# Refining a minibinder against a Pseudomonas PRC-barrel protein

The target was a PRC-barrel domain containing protein from Pseudomonas sp.

Target sequence: MAQMQEAARQLVEAKISGLNVASRDGDKLGHVNSLLVDKNSGQTVYAVLSLSGFLGLNKSYYPVPFHVLAYGVAEDDYVLTLDRRLLEGGPSWSNNPPDFDQSYADRVTSYYSSAPQV

Starting binder sequence: SGITVKEIIDFLEKNKNNPEAITEYLTKVAEILLKDPELFKKLMRELLDEHQDSKYFEVVLRFLVKIRQLKPGDKPEDLAKVIVKLHEKAV

The predicted pose of the binder on its target:
């Protein structure tokens, strides 16, 4: 069962622009750089955040499971619904993007599996 | 029922000077897609497989992705209005 679901995923990175991301406290964190979409199910699996001005960051890009981003239609923006300090210990990169395969998606999901819900 | 990404793109181009028509059209498409997960999957696959080079790629992508993120109480028309503004920039 789980093996069939993993074998069925075919992740495609889709670049997007202009989507702001804020913390649940209202602080601007950055923006969505791209989405990783499973072409077979049509579901977005995770988003790659580009974070600027966030204190203490050593990296530029932070993938998060898509469900931790809450969309606000009125402002056309996203709110990160987990504690932003969790980002510092998670998968990230600056110049060397990972292969966006199933193994990497599982790593992202596994790290955030205990994240606060919204 | 037979909606395709090509039809959406053609409508956006044909009506690029008529934001009210685009709002009404996308509202109807969103209402259909909320009730039809198989059509949603088909459209997303078509978009990613066949339309990545379209000037409307991001417009359609953001429309499809955000339909699945609407909360109870959100109106598809409000999303359509957001997408109309993005479409105006792509023209």
């Amino acid at each position: 069962m789980a093996q069939m679901q993993e074998a069925a995923r075919q992740l495609v990175e889709a670049k997007i622009s202009g989507l702001n991301v804020a913390s649940r406290d209202g602080d601007k964190l950055g923006h969505v750089n791209s989405l990783l979409v499973d072409k077979n199910s049509g579901q977005t699996v995770y988003a790659v955040l580009s974070l600027s001005g966030f204190l203490g960051l050593n990296k530029s890009y932070y993938p998060v499971p898509f469900h931790v981003l809450a969309y606000g239609v009125a402002e056309d923006d996203y709110v990160l619904t987990l504690d932003r300090r969790l980002l510092e210990g998670g998968p990230s990169w600056s110049n060397n993007p990972p292969d966006f395969d199933q193994s990497y998606a599982d790593r992202v999901t596994s790290y955030y599996s205990s994240a606060p819900q919204v | 029922s037979g909606i395709t990404v090509k039809e959406i793109i053609d409508f956006l181009e044909k009506n690029k000077n008529n934001p009210e028509a685009i709002t009404e059209y996308l509202t109807k498409v969103a209402e259909i897609l909320l009730k039809d997960p198989e059509l949603f999957k088909k459209l997303m696959r078509e978009l990613l497989d066949e339309h990545q080079d379209s000037k409307y790629f991001e417009v359609v992508l953001r429309f499809l992705v955000k339909i699945r993120q609407l909360k109870p109480g959100d109106k598809p028309e409000d999303l359509a209005k957001v997408i109309v503004k993005l479409h105006e920039k792509a023209v």

Every structure, and every gain, loss or lack of change described here, was computed rather than measured.

## Candidate 1

F40L + K41S + L48I + Q69H was predicted to be severely damaging relative to the starting design. In helix 3, binder L48 had rested against target V12, V37 and K39, whereas the β-branched isoleucine reached only V12. Leucine at 40 lost target G42, although serine at 41 hydrogen-bonded to the backbone of target S41. In helix 4, histidine at 69 stayed against target F66 and Y71 but lacked glutamine's hydrogen bonds to target Y78 and the L69 backbone.

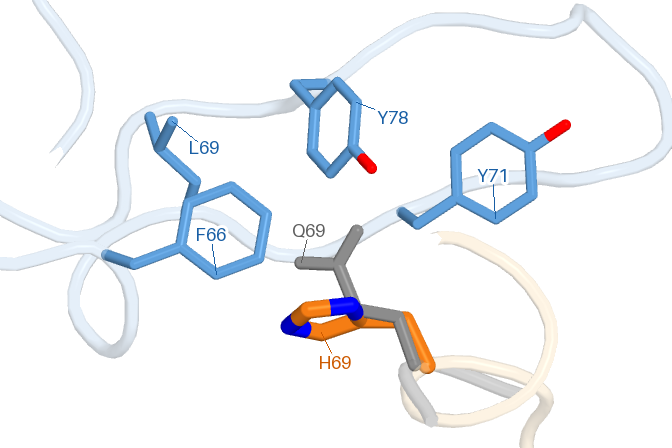
Binder mutation Q69H beside target F66, L69, Y71 and Y78, with the old side chain gray, the new one orange and target residues blue. In every panel, a dashed line is a polar contact in that particular model; some don't hold up in repeat predictions, and the text doesn't count them.

## Candidate 2

The helix 4 combination E58D + R62A + K66L + Q69K was predicted to be damaging. Aspartate at binder position 58, a carbon shorter than glutamate, no longer hydrogen-bonded to target S17. Neither alanine at 62 nor leucine at 66 could form the original salt bridges to target D76. Lysine at 69 donated hydrogen bonds to the backbone of target F66 and L69 but gave up target Y78.

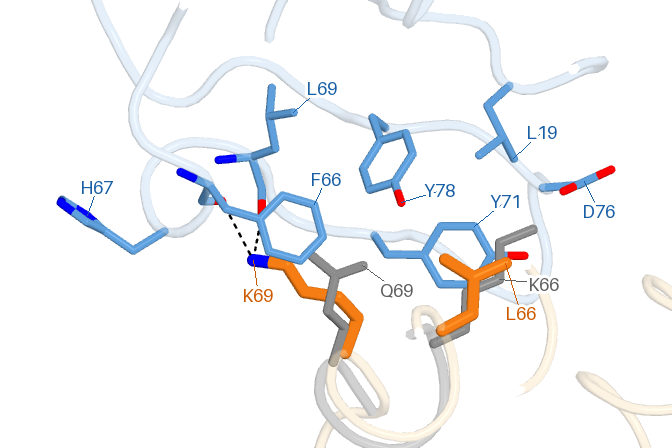
Binder Q69K and K66L with target L19, F66, Y71, D76 and Y78.

## Candidate 3

Severe damage was predicted for M44R + F57H. Binder M44 had lain against target V37 and G42, and binder F57 against target A14. The candidate could not be placed reliably on the target, so its contacts were unknown. Putting a charged or polar side chain against these small nonpolar residues was a plausible cause.

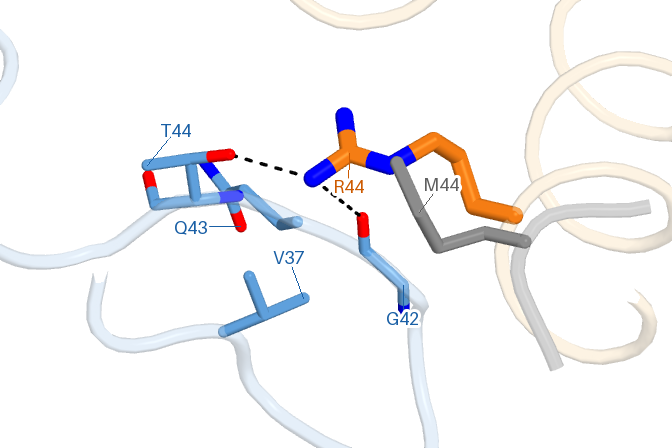
Binder M44R with target V37, G42, Q43 and T44.

## Candidate 4

F40W + M44W + R45H + V82W was predicted to be highly damaging, and no dependable complex emerged. Binder F40 and M44 had met target G42, binder R45 had hydrogen-bonded to the target N40 backbone, and binder V82 had touched target D76. The rigid tryptophans may have been too bulky for surfaces that already met closely.

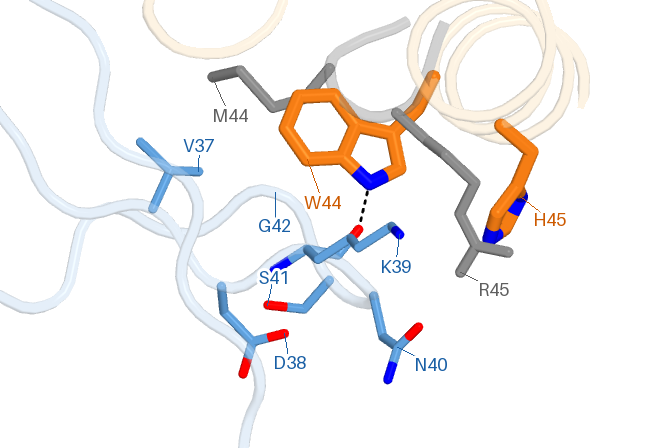
Binder M44W and R45H with target V37, K39, N40 and G42.

## Candidate 5

For L48T + E58A + L70Y + L79Y, the predicted effect was strongly damaging. The binder's placement was uncertain. Threonine offered less nonpolar surface than binder L48 had presented to target V12 and V37, and alanine at 58 had no side-chain group to bond with target S17. The tyrosines replaced leucines that had only grazed the region around target V73.

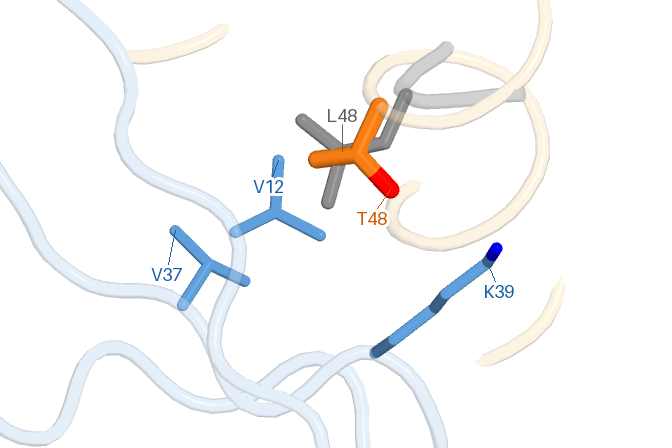
Binder L48T with target V12, V37 and K39.

## Candidate 6

F40Y + D49E + E58P + V82A was predicted to be very damaging. Glutamate at binder position 49 preserved the salt bridge to target K39, and alanine at 82 still touched target D76, while tyrosine at 40 only brushed target G42. The clearest local loss was at 58, where proline abandoned target I16 and S17. Lacking a backbone NH, it may also have disturbed helix 4.

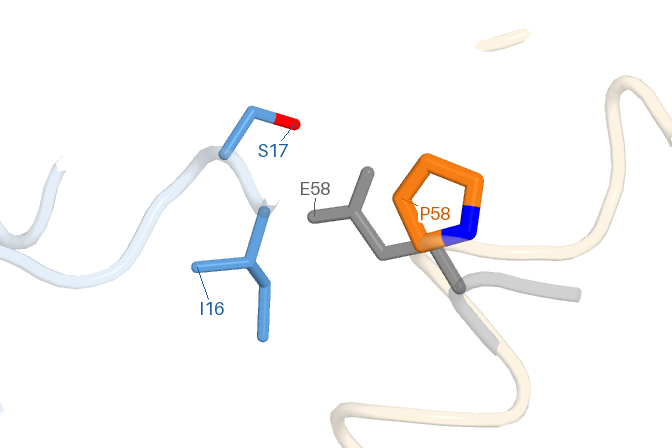
Binder E58P with target I16 and S17.

## Candidate 7

R62Q + L70V was predicted to be advantageous and became the running best. Glutamine at binder position 62 kept arginine's hydrogen bond to the target S17 backbone and its contact with target L19, and added target I16. The salt bridge from 62 to target D76 vanished, although binder K66 kept its own. A neutral amide perhaps suited this partly nonpolar loop better. Valine at 70 made no lasting target contact.

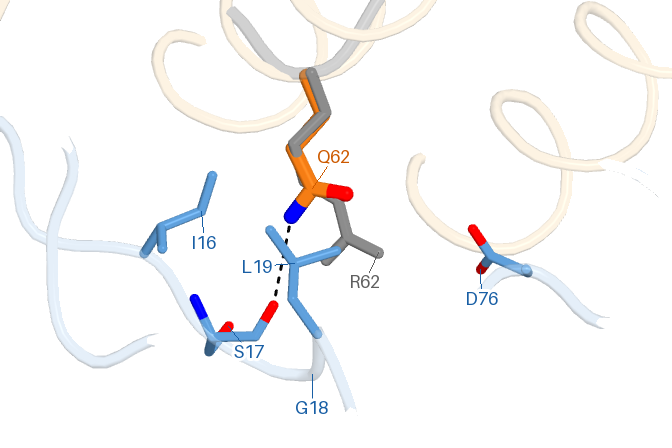
Binder R62Q with target I16, S17, L19 and D76.

## Candidate 8

Against the new running best, E58R + K66Y was predicted to be severely damaging. Arginine at binder position 58 bonded to the backbone of target S17 but not its hydroxyl, and binder Q62 lost its own bond to that residue. Tyrosine at 66 remained against target Y71 but could not supply a positive charge to target D76. Nearby, binder Q69 lost its packing with target Y71 and Y78.

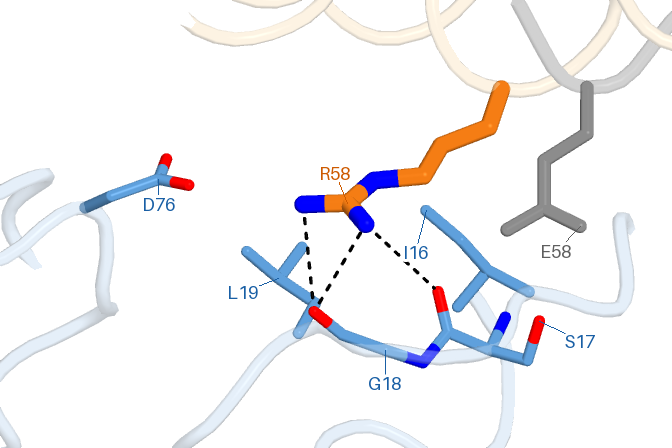
Binder E58R with target I16, S17, L19 and D76.

## Candidate 9

K41H + Q62S + V65M + K66M was predicted to be heavily damaging. Serine at binder position 62 appeared too short to retain glutamine's contacts with target S17 and L19. Methionine at 66 lay against target L19 and Y71 but forfeited the salt bridge to target D76. Methionine at 65 kept valine's partners, target L35 and F66, while histidine at 41 scarcely reached target S41.

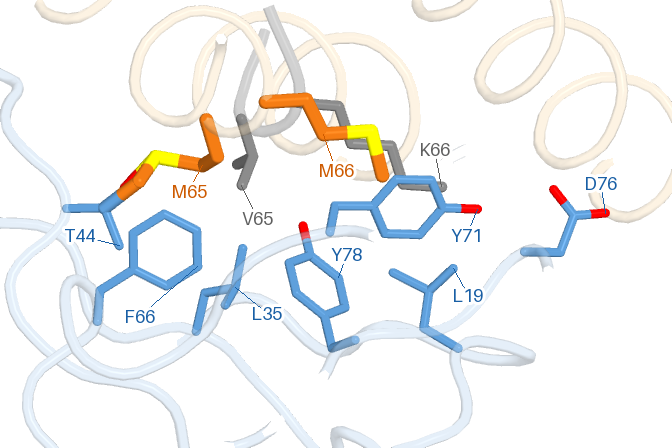
Binder V65M and K66M with target L19, L35, F66, Y71 and D76.

## Candidate 10

A damaging effect was predicted for K41Y + L79M. Tyrosine at binder position 41 extended lysine's contact with target S41 to G42 and Q43, and methionine at 79 remained as peripheral as leucine. However, binder F40 lost target G42, and binder D49 packed less closely with target K39. The ring may have gained its contacts at its neighbors' expense.

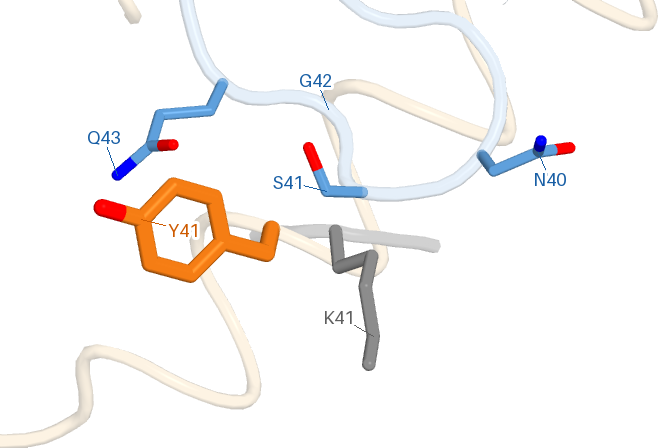
Binder K41Y with target N40, S41, G42 and Q43.

## Candidate 11

K41Y + K66N was predicted to be severely damaging. The tyrosine again met target G42 and Q43 while binder F40 lost its contact, and binder L48 also left target V12. Asparagine at 66 hydrogen-bonded to target Y78 in place of the salt bridge to target D76. The larger setback than in candidate 10 suggested that binder K66 mattered, although the two also differed at position 79.

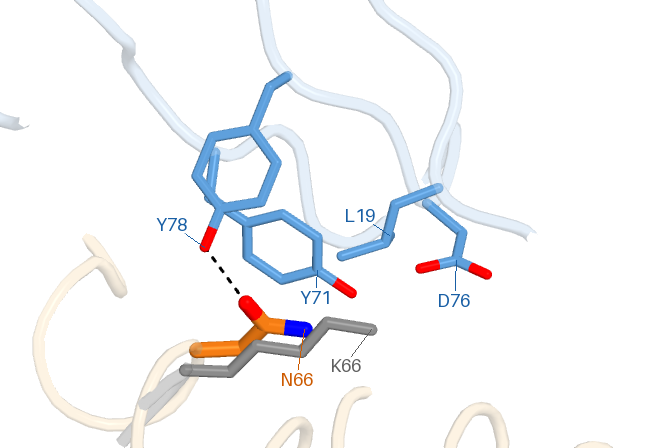
Binder K66N with target L19, Y71, D76 and Y78.

## Candidate 12

The combination F40K + Q69F + K71D + V82F was predicted to be highly damaging. Phenylalanine at binder position 69 met the rings of target F66 and Y71, but had no amide to bond with target L69 and Y78. Aspartate at 71 lost lysine's hydrogen bond to the target Y71 backbone, and lysine at 40 left target G42. Phenylalanine at 82 added contact with target A74.

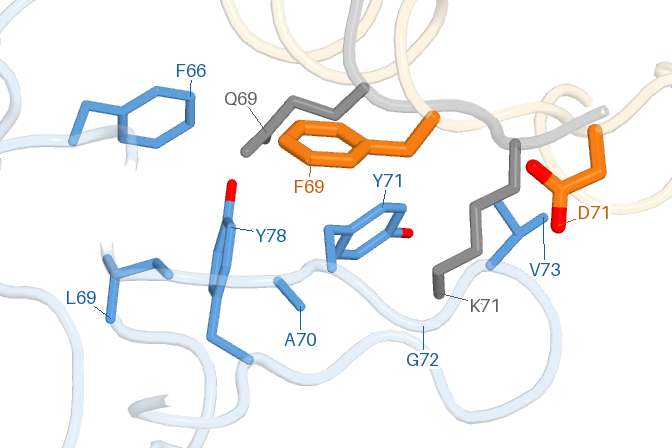
Binder Q69F and K71D with target F66, L69, Y71 and Y78.

## Candidate 13

L48Y + E58N + L61Q + K66V was predicted to be strongly damaging, with no trustworthy arrangement of the complex. Tyrosine may have crowded the site of binder L48 on target V12 and V37. Glutamine at 61 brought polarity near target A14 and I16, and valine at 66 removed the charge facing target D76. Whether asparagine at 58 could still bond to target S17 was unresolved.

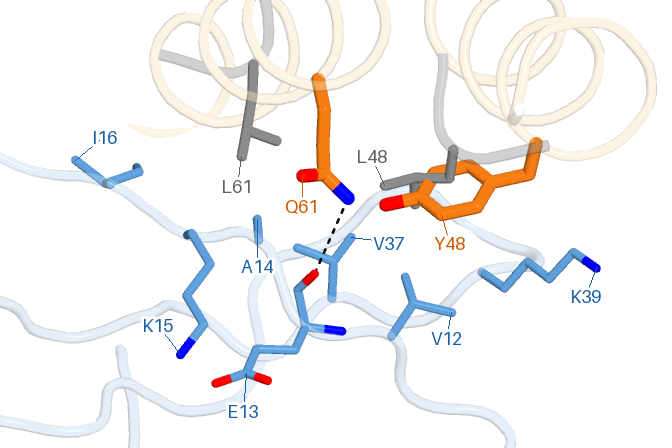
Binder L48Y and L61Q with target V12, A14, I16, V37 and K39.

## Candidate 14

Severe damage was the prediction for F57V + R68S + Q69I + D74F. Isoleucine at binder position 69 touched target F66, L69, A70 and Y78 and made a main-chain hydrogen bond with target Y71, but lacked glutamine's side-chain bonds. Valine at 57 lost target A14, serine at 68 was marginal, and phenylalanine at 74 kept target V73. Across the interface, binder F40, M44 and L48 each lost a contact, suggesting that helix 3 had shifted.

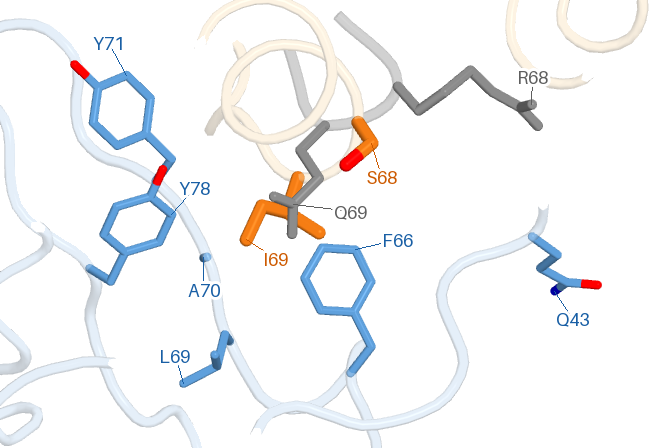
Binder Q69I and R68S with target Q43, F66, L69, Y71 and Y78.

## Candidate 15

Q62V + D78I was predicted to be very damaging. Valine at binder position 62 only skimmed target I16 and L19 and lost the bond to the target S17 backbone. Like alanine and serine, it seemed to lack the reach shared by glutamine and arginine. Isoleucine at 78 gained contact with target V73, but binder K71 lost its bond to target Y71.

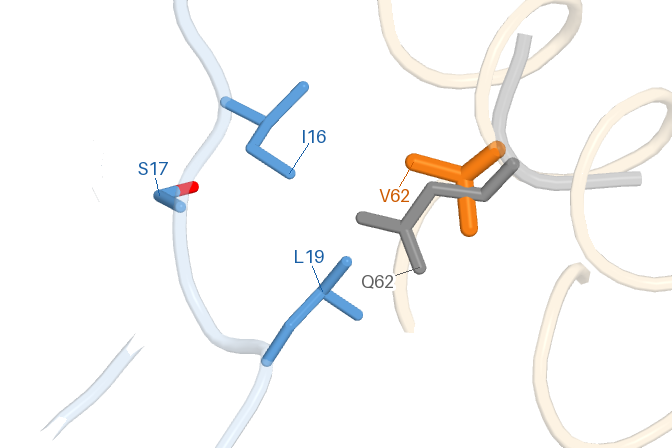
Binder Q62V with target I16, S17 and L19.

## Candidate 16

L48R + K66R was predicted to be severely damaging, and the binder's position could not be established. Arginine at 66 conserved the charge facing target D76. Arginine at 48 was the more drastic change, putting a positive charge where leucine had met target V12, V37 and the likewise positive K39. Chemistry thus pointed toward position 48, though neither mutation was tested alone.

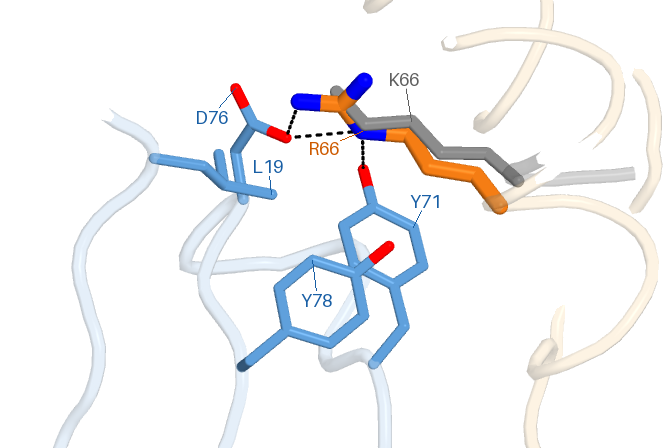
Binder K66R with target L19, Y71, D76 and Y78.

## Candidate 17

K41A + E58N + V70L + L86E was predicted to be advantageous and became the running best. Asparagine at binder position 58 kept the hydrogen bonds to both the backbone and hydroxyl of target S17, so no charge was needed for them. Alanine at 41 still touched target S41, and the restored leucine at 70 settled against target Y71 and V73. Glutamate at 86 sat near the like-charged target D76, which did not explain the gain. E58N had also appeared in candidate 13, a reminder that a mutation's companions can decide the outcome.

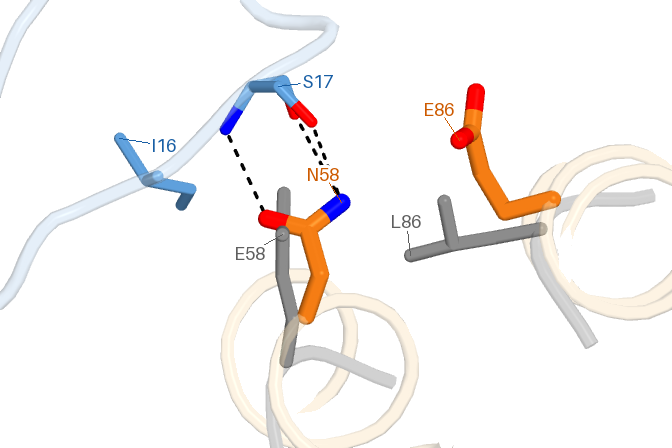
Close-up for binder E58N and L86E, with target I16 and S17 drawn.

## Candidate 18

R45D + F57Y was predicted to be tolerated, with too little change to replace the running best. Aspartate at binder position 45 exchanged arginine's hydrogen bonds to the backbone of target K39 and N40 for a salt bridge with K39. Tyrosine at 57 added a bond to the target K15 backbone. Losses elsewhere, including binder M44 with target V37 and binder L48 with target V12, may have offset these gains.

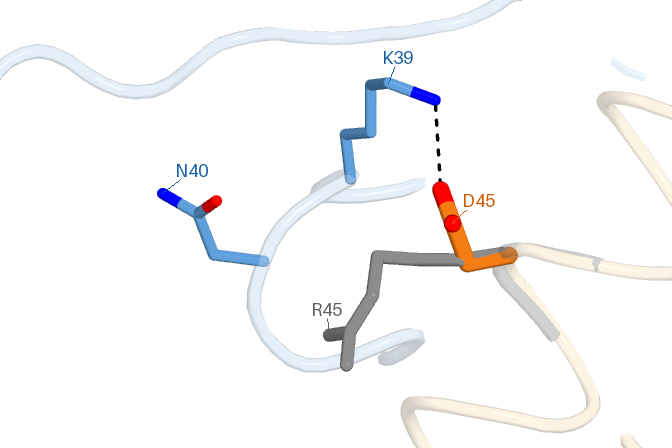
Binder R45D with target K39 and N40.

## Candidate 19

F40N + F57V + R68M + V82I was predicted to be tolerated, leaving the running best in place. The new residues at binder positions 40, 57 and 68 made no persistent target contact, while isoleucine at 82 kept target D76 and added V73. Losing both phenylalanines at no evident net cost suggested that neither was essential in this background.

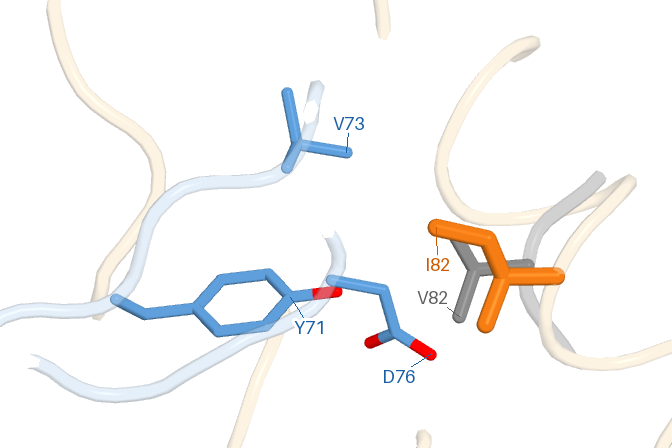
Binder V82I with target Y71, V73 and D76.

## The final design and the target's preferences

Candidate 17 was the best design overall, with a confidently modelled interface and a large predicted advantage over the start. It carried K41A + E58N + R62Q + L86E, position 70 having returned to leucine.

Final binder sequence: SGITVKEIIDFLEKNKNNPEAITEYLTKVAEILLKDPELFAKLMRELLDEHQDSKYFNVVLQFLVKIRQLKPGDKPEDLAKVIVKEHEKAV

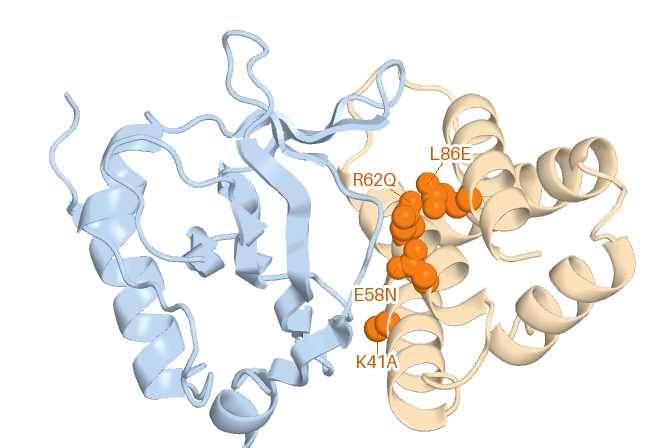
The final complex, with the target pale blue, the binder pale orange and side chains that differ from the start as orange spheres.

Helices 3 and 4 carried most of the interface. Because mutations always came in groups, the preferences at individual positions were inferences. On helix 3, the predictions favored nonpolar, moderately sized M44 and L48 against target V12, V37 and G42, with an acidic residue at 49 beside target K39. Alanine sufficed at binder position 41.

On helix 4, they favored neutral amides, N58 and Q62, for hydrogen bonding to target S17, with Q62 long enough to lie along target I16 and L19. Binder V65 supplied a nonpolar contact to target L35 and F66. Binder K66 paired with target D76, and binder Q69 lay among target F66, Y71 and Y78, although its early hydrogen bonds were not evident in the final model. In the following loop, binder L70 and K71 added packing and a hydrogen bond at target Y71.

Binder positions 40, 45, 57, 68 and 82 appeared more permissive. The predictions argued against charged or aromatic residues at 44 and 48, proline at 58, short side chains at 62, and replacing K66 or Q69. Above all, they favored keeping both helices seated together over adding contacts at any one spot.